The target is a nucleotidyltransferase from Verrucomicrobiota, or possibly one domain of it.

Target sequence: MKNKHTILQIIRGIEPEIRDFGVANLWMFGSAARDETIIHDVDFLVEFVDRPSFMAFMNLKFFLEEKIGMPVDLFTKQSCPDRFMRRIKSDLLHVA

Starting antibody Fv: VH: QVQLKESGPGLVQPSQTLSLTCTVSGFSLTSDAMNWVRQATGRGLEWMGGVLSASFILYNSALKSRLTITRDTSKSQVFLKMHSLQSEDTATYYCARFGRDENRYYVYTDAWGQGTTVTVSS VL: DIQMTQSPASLSASLGETVTIECRASEDVYGDLAWYQQKPGKSPQLLIYNTDLLATGVPSRFSGSGSGTQYSLKINSLQSEDVASYFCQHMDIIPLTFGGGTKLELK

A model of the two together, with the target as the first chain:
Amino acid sequence: MKNKHTILQIIRGIEPEIRDFGVANLWMFGSAARDETIIHDVDFLVEFVDRPSFMAFMNLKFFLEEKIGMPVDLFTKQSCPDRFMRRIKSDLLHVA
Amino acid sequence: QVQLKESGPGLVQPSQTLSLTCTVSGFSLTSDAMNWVRQATGRGLEWMGGVLSASFILYNSALKSRLTITRDTSKSQVFLKMHSLQSEDTATYYCARFGRDENRYYVYTDAWGQGTTVTVSS
Amino acid sequence: DIQMTQSPASLSASLGETVTIECRASEDVYGDLAWYQQKPGKSPQLLIYNTDLLATGVPSRFSGSGSGTQYSLKINSLQSEDVASYFCQHMDIIPLTFGGGTKLELK
């Protein structure tokens, strides 16, 4: 189990690979972004440069899980209702 | 060794709700995504939806109004609930895993359960 | 939704022949295409993913090809254990639609 600081260091080290998936922006949110004592998974909101395919979405999820060594929940703006976005807005940490 | 097993009723009546359970072993539901596919005689395979995380579930829009997919990672189980059954819902229902190529970041359905046949009575 | 059209719907061939099964998508699926084999009374099993990559344990007599909207599954040197139904599926956008299937039988 890793903390916020370690997760951020990993993401910075893989930023070029993240871009290769067609990612325009990546935000962390939830317990990891709040640096809670116990973090079981890492939540990300992703924005792609172009229309995301199912394959691109799933491959990015698995890539992040491999590099972080923790379960990853990956969301797009298109897959989230406005009420969900409002709920996470204060937690959003731009990481790539 | 990856194993998936569907369980549920064999026979249900029209307008009732279908509840299916997929029990998995040999991998973790916290890491791997799951999907449901059904096969009706003469209609081929239909992708129903998938559970990618605790809070991220995708549905086939044709079924979305009456379909709920959930999971319980502590029990290694994925659930399907579908309301308002009709005769065209008679099918074999499969749970399946979205696997990945470890050397290339490709996703595919690499493991299927044995399937469970559900007949919606006449 | 992306529609997947398989042809032929059924096919009879002799042992040792080469057969080809076609799958056409109503729009580009960018090579995100899989093939499955389903033997009678069994669940589907993955043969090929990402157009041309063989799943683990699949014999090399199976091969896939294609791009854009046109994809093919080829079976070289047909064997008796290849009697099955074959399905394509795209993995581009949801719903992840399957083709209608091709039933392969021995003559």

The site spans a largely hydrophobic helical face (Phe54 to Glu65), a strand (Val72 to Thr76) and nearby residues such as Arg51. Binder residues are marked VH or VL, and unmarked residues are the target's. Numbering is sequential along each chain. All structures and outcomes here come from a prediction model, so real binding may differ. Each step is compared with the running best, initially the starting design.

Q: If we introduce VH Arg100→Lys + VL Leu96→Ser, should we expect the binder to improve?

A: No, expect a decline. VH Arg100 lies against Phe62 and VL Leu96 against Phe54, but the variant cannot be placed reliably on the target. Shorter side chains may cover these rings poorly, though neither edit can be singled out. Both are dropped.

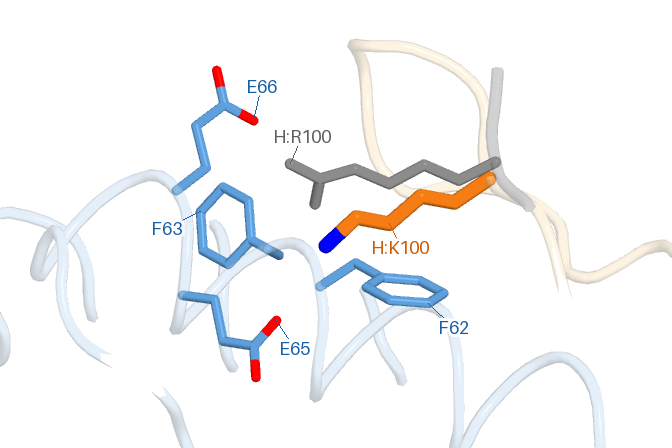
VH Arg100→Lys, laid onto the earlier pose near Phe62 and Glu66, with the old side chain gray, the new one orange and target residues blue. Here and below, any dashes link polar atoms that lie close in one sampled model; the description keeps to bonds found in a majority of the models.

Q: Is there any binding benefit from VH Arg100→Tyr?

A: Yes, a predicted benefit. This CDR-H3 position still meets Phe62, now ring against ring, which plausibly suits the nonpolar surface. VH Ser53 and VH Ser55 gain hydrogen bonds to Leu74 and Asp73 respectively, while VH Leu58 leaves Phe54. The edit is kept.

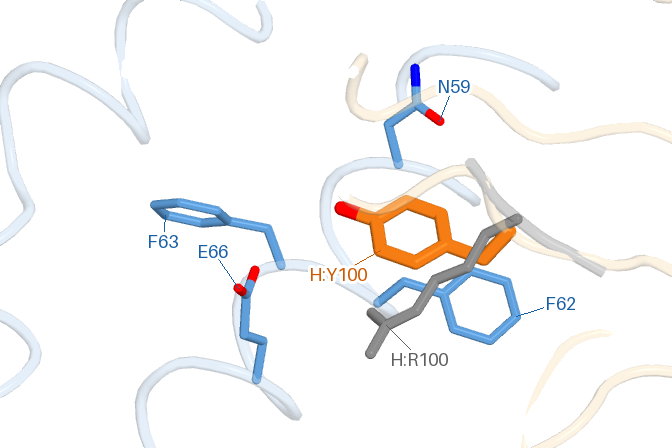
VH Arg100→Tyr beside Phe62 and Phe63.

Q: Does VH Ser55→Phe weaken binding?

A: Yes, in the model it does. In CDR-H2, VH Ser55 bonds to Asp73 through both backbone and side chain. Phenylalanine keeps the Phe75 contact but makes neither bond, and VH Ser53 also loses its bond to Asp73. The aspartate appears to need polar partners, and the serine stays.

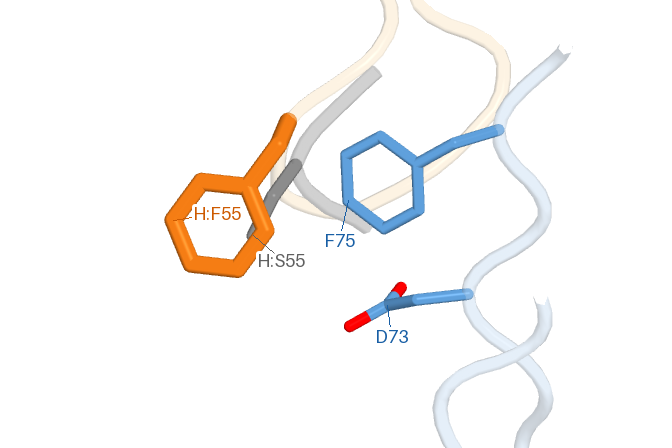
VH Ser55→Phe beside Asp73 and Phe75.

Q: Does VH Ala33→Thr + VH Ala54→Pro strengthen the hold on the target?

A: Yes, stronger binding is predicted. In CDR-H1, VH Ala33 only grazes Met58, whereas the larger threonine reaches Met58 and Phe62. VH Pro54 gives up a backbone hydrogen bond to Asp73 but still rests against it, and may stiffen CDR-H2. Either edit could be responsible, and both carry forward.

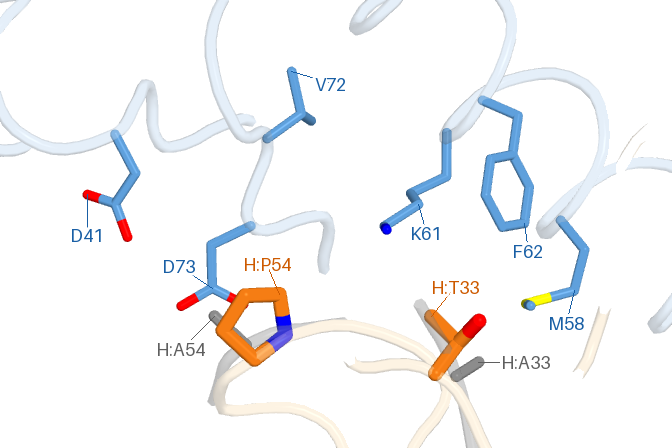
VH Ala33→Thr + VH Ala54→Pro near Met58, Phe62 and Asp73.

Q: Does VH Ser53→Thr favour binding or disfavour it?

A: The prediction disfavours it. Threonine keeps the hydrogen bond to Asp73 and adds contact with Phe57, but loses the bond to the Leu74 backbone. Its extra methyl may fit awkwardly beside the strand. The serine stays.

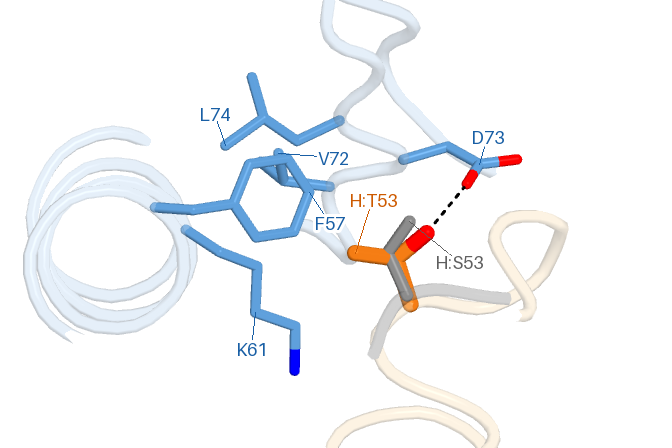
VH Ser53→Thr among Phe57, Asp73 and Leu74.

Q: Should we expect an improvement from VL Met91→Leu + VL Ile93→Phe?

A: No, expect a large decline. In CDR-L3, VL Leu91 holds Phe54 but loses Met55, while VL Phe93 presses on Arg51, which the isoleucine only brushes. Hydrogen bonds from VH to Leu74, Asp73 and Asn59 also disappear, suggesting a disturbance across the interface. The pair is dropped.

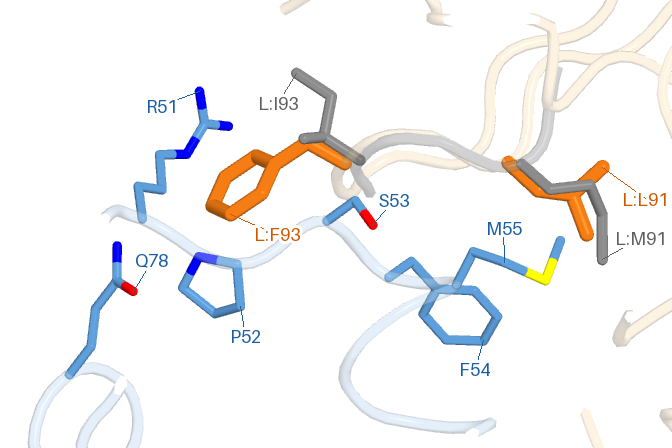
VL Met91→Leu + VL Ile93→Phe near Arg51, Phe54 and Met55.

Q: Is there any binding benefit from VL Met91→Leu alone?

A: No benefit and no harm are predicted. Leucine, similarly sized and nonpolar, meets Phe54 and Met55 as methionine does. The previous decline therefore points to VL Phe93 or to the combination. The running best is unchanged.

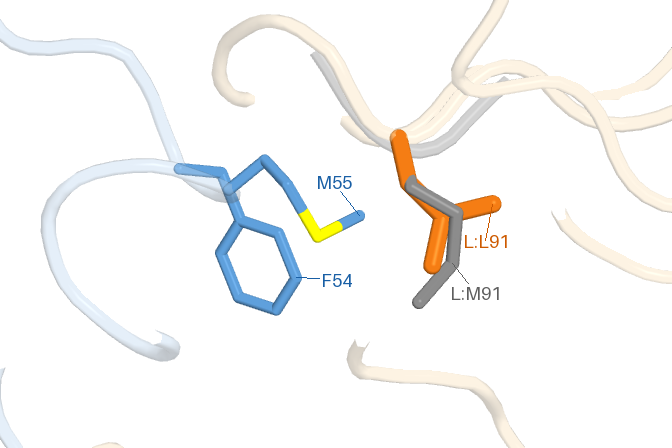
VL Met91→Leu beside Phe54 and Met55.

Q: Does VH Tyr105→Lys + VL Met91→Leu weaken binding?

A: No, it is predicted to strengthen it. VH Lys105 keeps the backbone bond to Asn59 and trades contact with Phe63 for a salt bridge to Glu66. VL Leu91 loses Met55, while VH Val107 gains Phe54 and Met55 and leaves Asn59. Since the leucine is neutral alone, the lysine probably drives the gain by complementing the acidic residue. Both edits are kept.

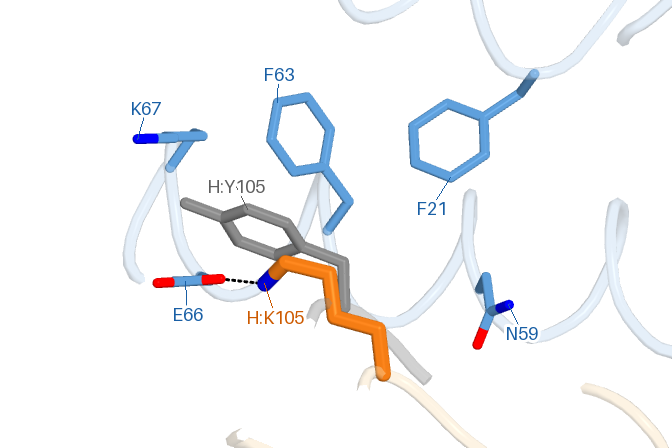
VH Tyr105→Lys near Asn59, Phe63 and Glu66.

Q: On this background, does VH Ser53→Thr strengthen the hold?

A: No, predicted binding gets weaker. This time threonine keeps both hydrogen bonds and again adds Phe57, so the contacts do not explain the decline. A lost bond cannot account for both threonine results, though a cramped fit might. The serine stays.

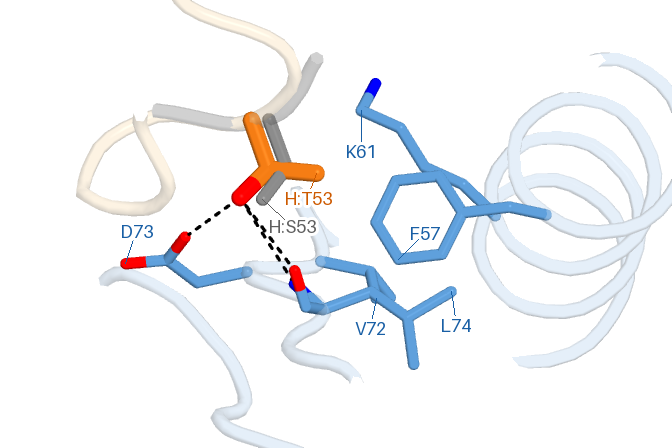
VH Ser53→Thr among Phe57, Lys61, Asp73 and Leu74.

Q: Does VL Ile93→Phe alone favour binding or disfavour it?

A: The model disfavours it. The ring extends contact from Arg51 to Pro52 and Ser53, but neighbouring VL Asp92 loses its salt bridge to Arg51. The added bulk may unsettle this corner despite touching more of it. The isoleucine stays.

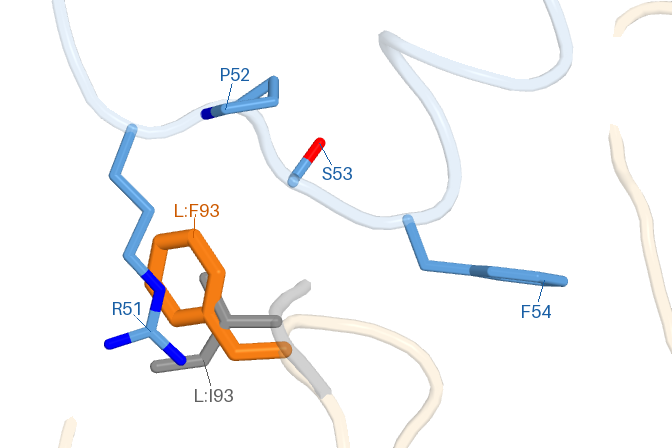
VL Ile93→Phe beside Arg51, Pro52 and Ser53.

Q: If we introduce VH Ser55→Leu + VH Tyr100→Phe, should the binder improve?

A: No, expect a steep decline. VH Leu55 touches Phe75 but forfeits both bonds to Asp73, and VH Ser53 loses hold of Leu74. VH Phe100 keeps Phe62 and adds Met58. The earlier loss with VH Phe55 makes the leucine the likelier cause, although the missing tyrosine hydroxyl may contribute. Neither edit is kept.

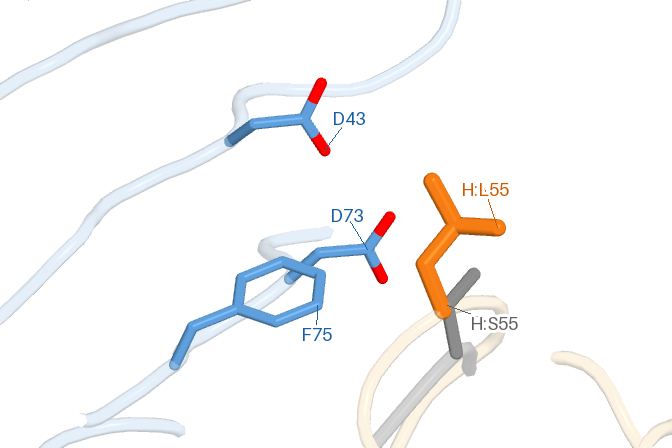
VH Ser55→Leu beside Asp73 and Phe75.

Q: Is there any binding benefit from VH Leu52→Thr + VH Tyr100→Asp?

A: None, the pair is predicted to be a major liability, and no trustworthy binding arrangement emerges. VH Leu52 sits against Phe54, Phe57 and Met58, and VH Tyr100 against Phe62. A small polar residue and a charged one presumably suit this oily face badly, though their effects cannot be separated. Both are dropped.

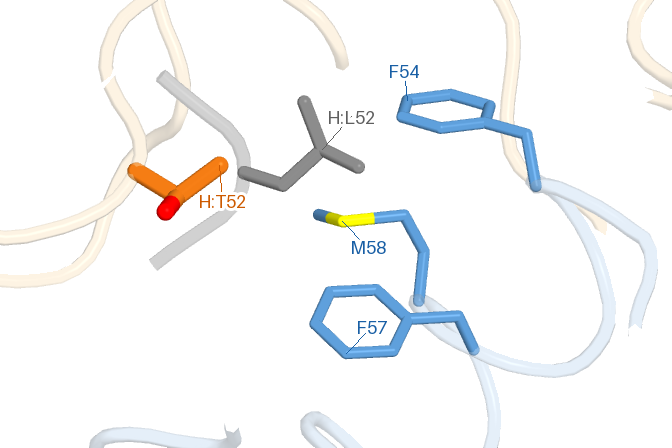
VH Leu52→Thr near Phe54, Phe57 and Met58.

Q: Does VH Leu52→Met + VH Ser53→Trp weaken binding?

A: Yes, severely, according to the model. VH Met52 keeps Phe57 and Met58 but swaps Phe54 for Lys61. VH Trp53 touches Pro71 and makes a backbone bond to Lys61, abandoning the bonds to Asp73 and Leu74. Tryptophan may be too large here, but the methionine could share the blame. The running best stands.

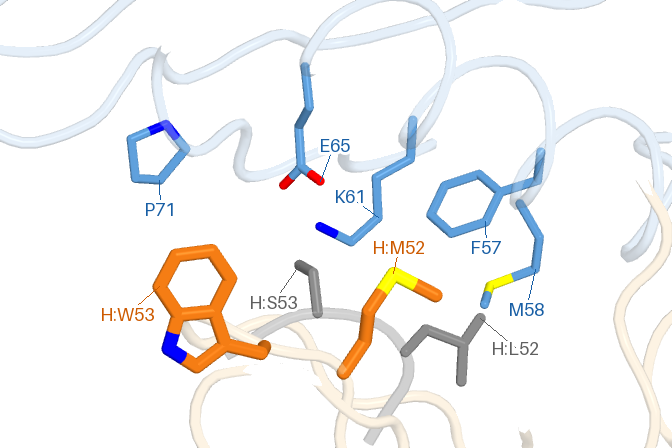
VH Leu52→Met + VH Ser53→Trp near Phe57, Lys61 and Pro71, with the old binder laid onto the new pose.

Q: Does VH Phe56→Ile strengthen the hold on the target?

A: No, expect weaker binding. The CDR-H2 ring spans Phe57, Leu74, Phe75, Thr76 and Ser79, whereas isoleucine only skims Asp73 and Leu74. VH Ser53 also loses its bond to Leu74. A broad, flat side chain seems better able to fill this space between helix and strand, and the phenylalanine stays.

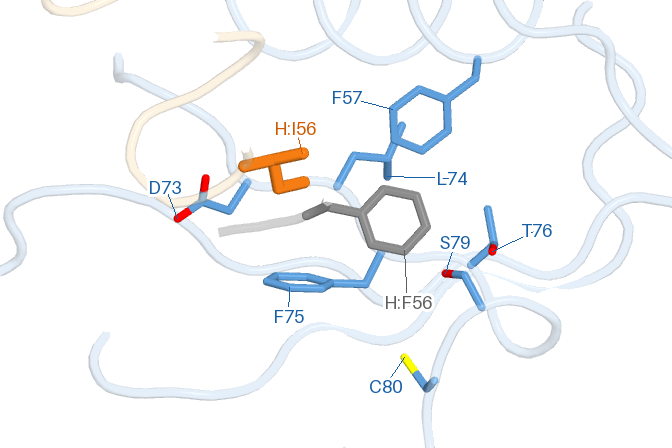
VH Phe56→Ile near Phe57, Leu74, Phe75 and Ser79.

Q: Does VL Asp92→Gly favour binding or disfavour it?

A: The prediction favours it. Glycine gives up the salt bridge to Arg51 but keeps the backbone bond to Phe54. VL Glu27 takes over pairing with Arg51, VL Leu91 gains a backbone bond to Met55, and VH Arg104 reaches Phe62. Glycine's flexibility may let CDR-L3 settle against the start of the helix. The edit is kept.

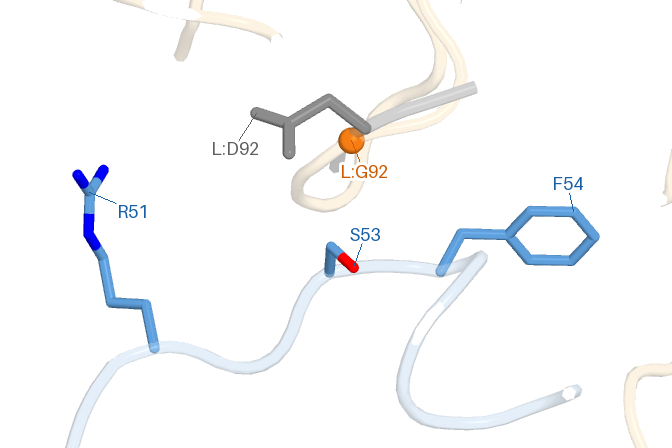
VL Asp92→Gly beside Arg51, Ser53 and Phe54.

The best design overall carries VH Ala33→Thr + VH Ala54→Pro + VH Arg100→Tyr + VH Tyr105→Lys + VL Met91→Leu + VL Asp92→Gly. It is predicted to bind far better than the start, with a confidently modelled interface.

Final design: VH: QVQLKESGPGLVQPSQTLSLTCTVSGFSLTSDTMNWVRQATGRGLEWMGGVLSPSFILYNSALKSRLTITRDTSKSQVFLKMHSLQSEDTATYYCARFGYDENRKYVYTDAWGQGTTVTVSS VL: DIQMTQSPASLSASLGETVTIECRASEDVYGDLAWYQQKPGKSPQLLIYNTDLLATGVPSRFSGSGSGTQYSLKINSLQSEDVASYFCQHLGIIPLTFGGGTKLELK

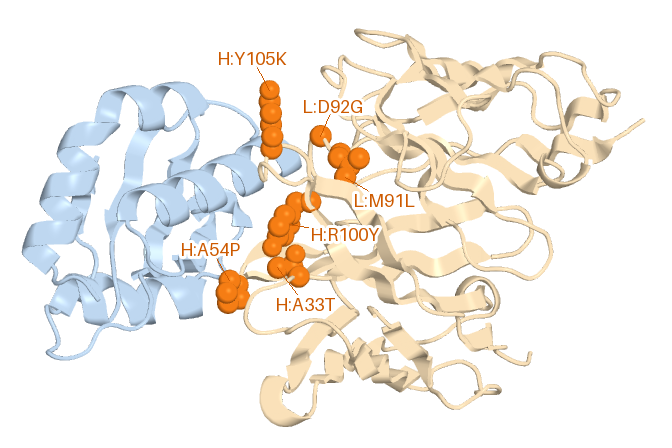
The whole final complex, with the target pale blue, the binder pale orange and side chains that differ from the start as orange spheres.

On the helical face, the predictions favour nonpolar cover: VH Leu52, VH Phe98, VH Val107, VL Leu91 and VL Leu96 around Phe54, and a tyrosine at VH 100 against Phe62. At the strand, they favour small hydrogen-bonding serines at VH 53 and VH 55 for Leu74 and Asp73, with the ring of VH Phe56 alongside.

Around the rim, they favour complementary charge, with VL Glu27 at Arg51 and VH Arg104 at Glu65, and a glycine at VL 92 in a loop that bonds backbone to backbone with Phe54 and Met55. Lysine is favoured at VH 105, although the final model shows its bond to Asn59 without the Glu66 salt bridge.

The predictions argue against enlarging either serine, removing the ring at VH 56 or placing phenylalanine at VL 93. Less certainly, since only paired edits test it, they also argue against small polar or acidic side chains on the hydrophobic face.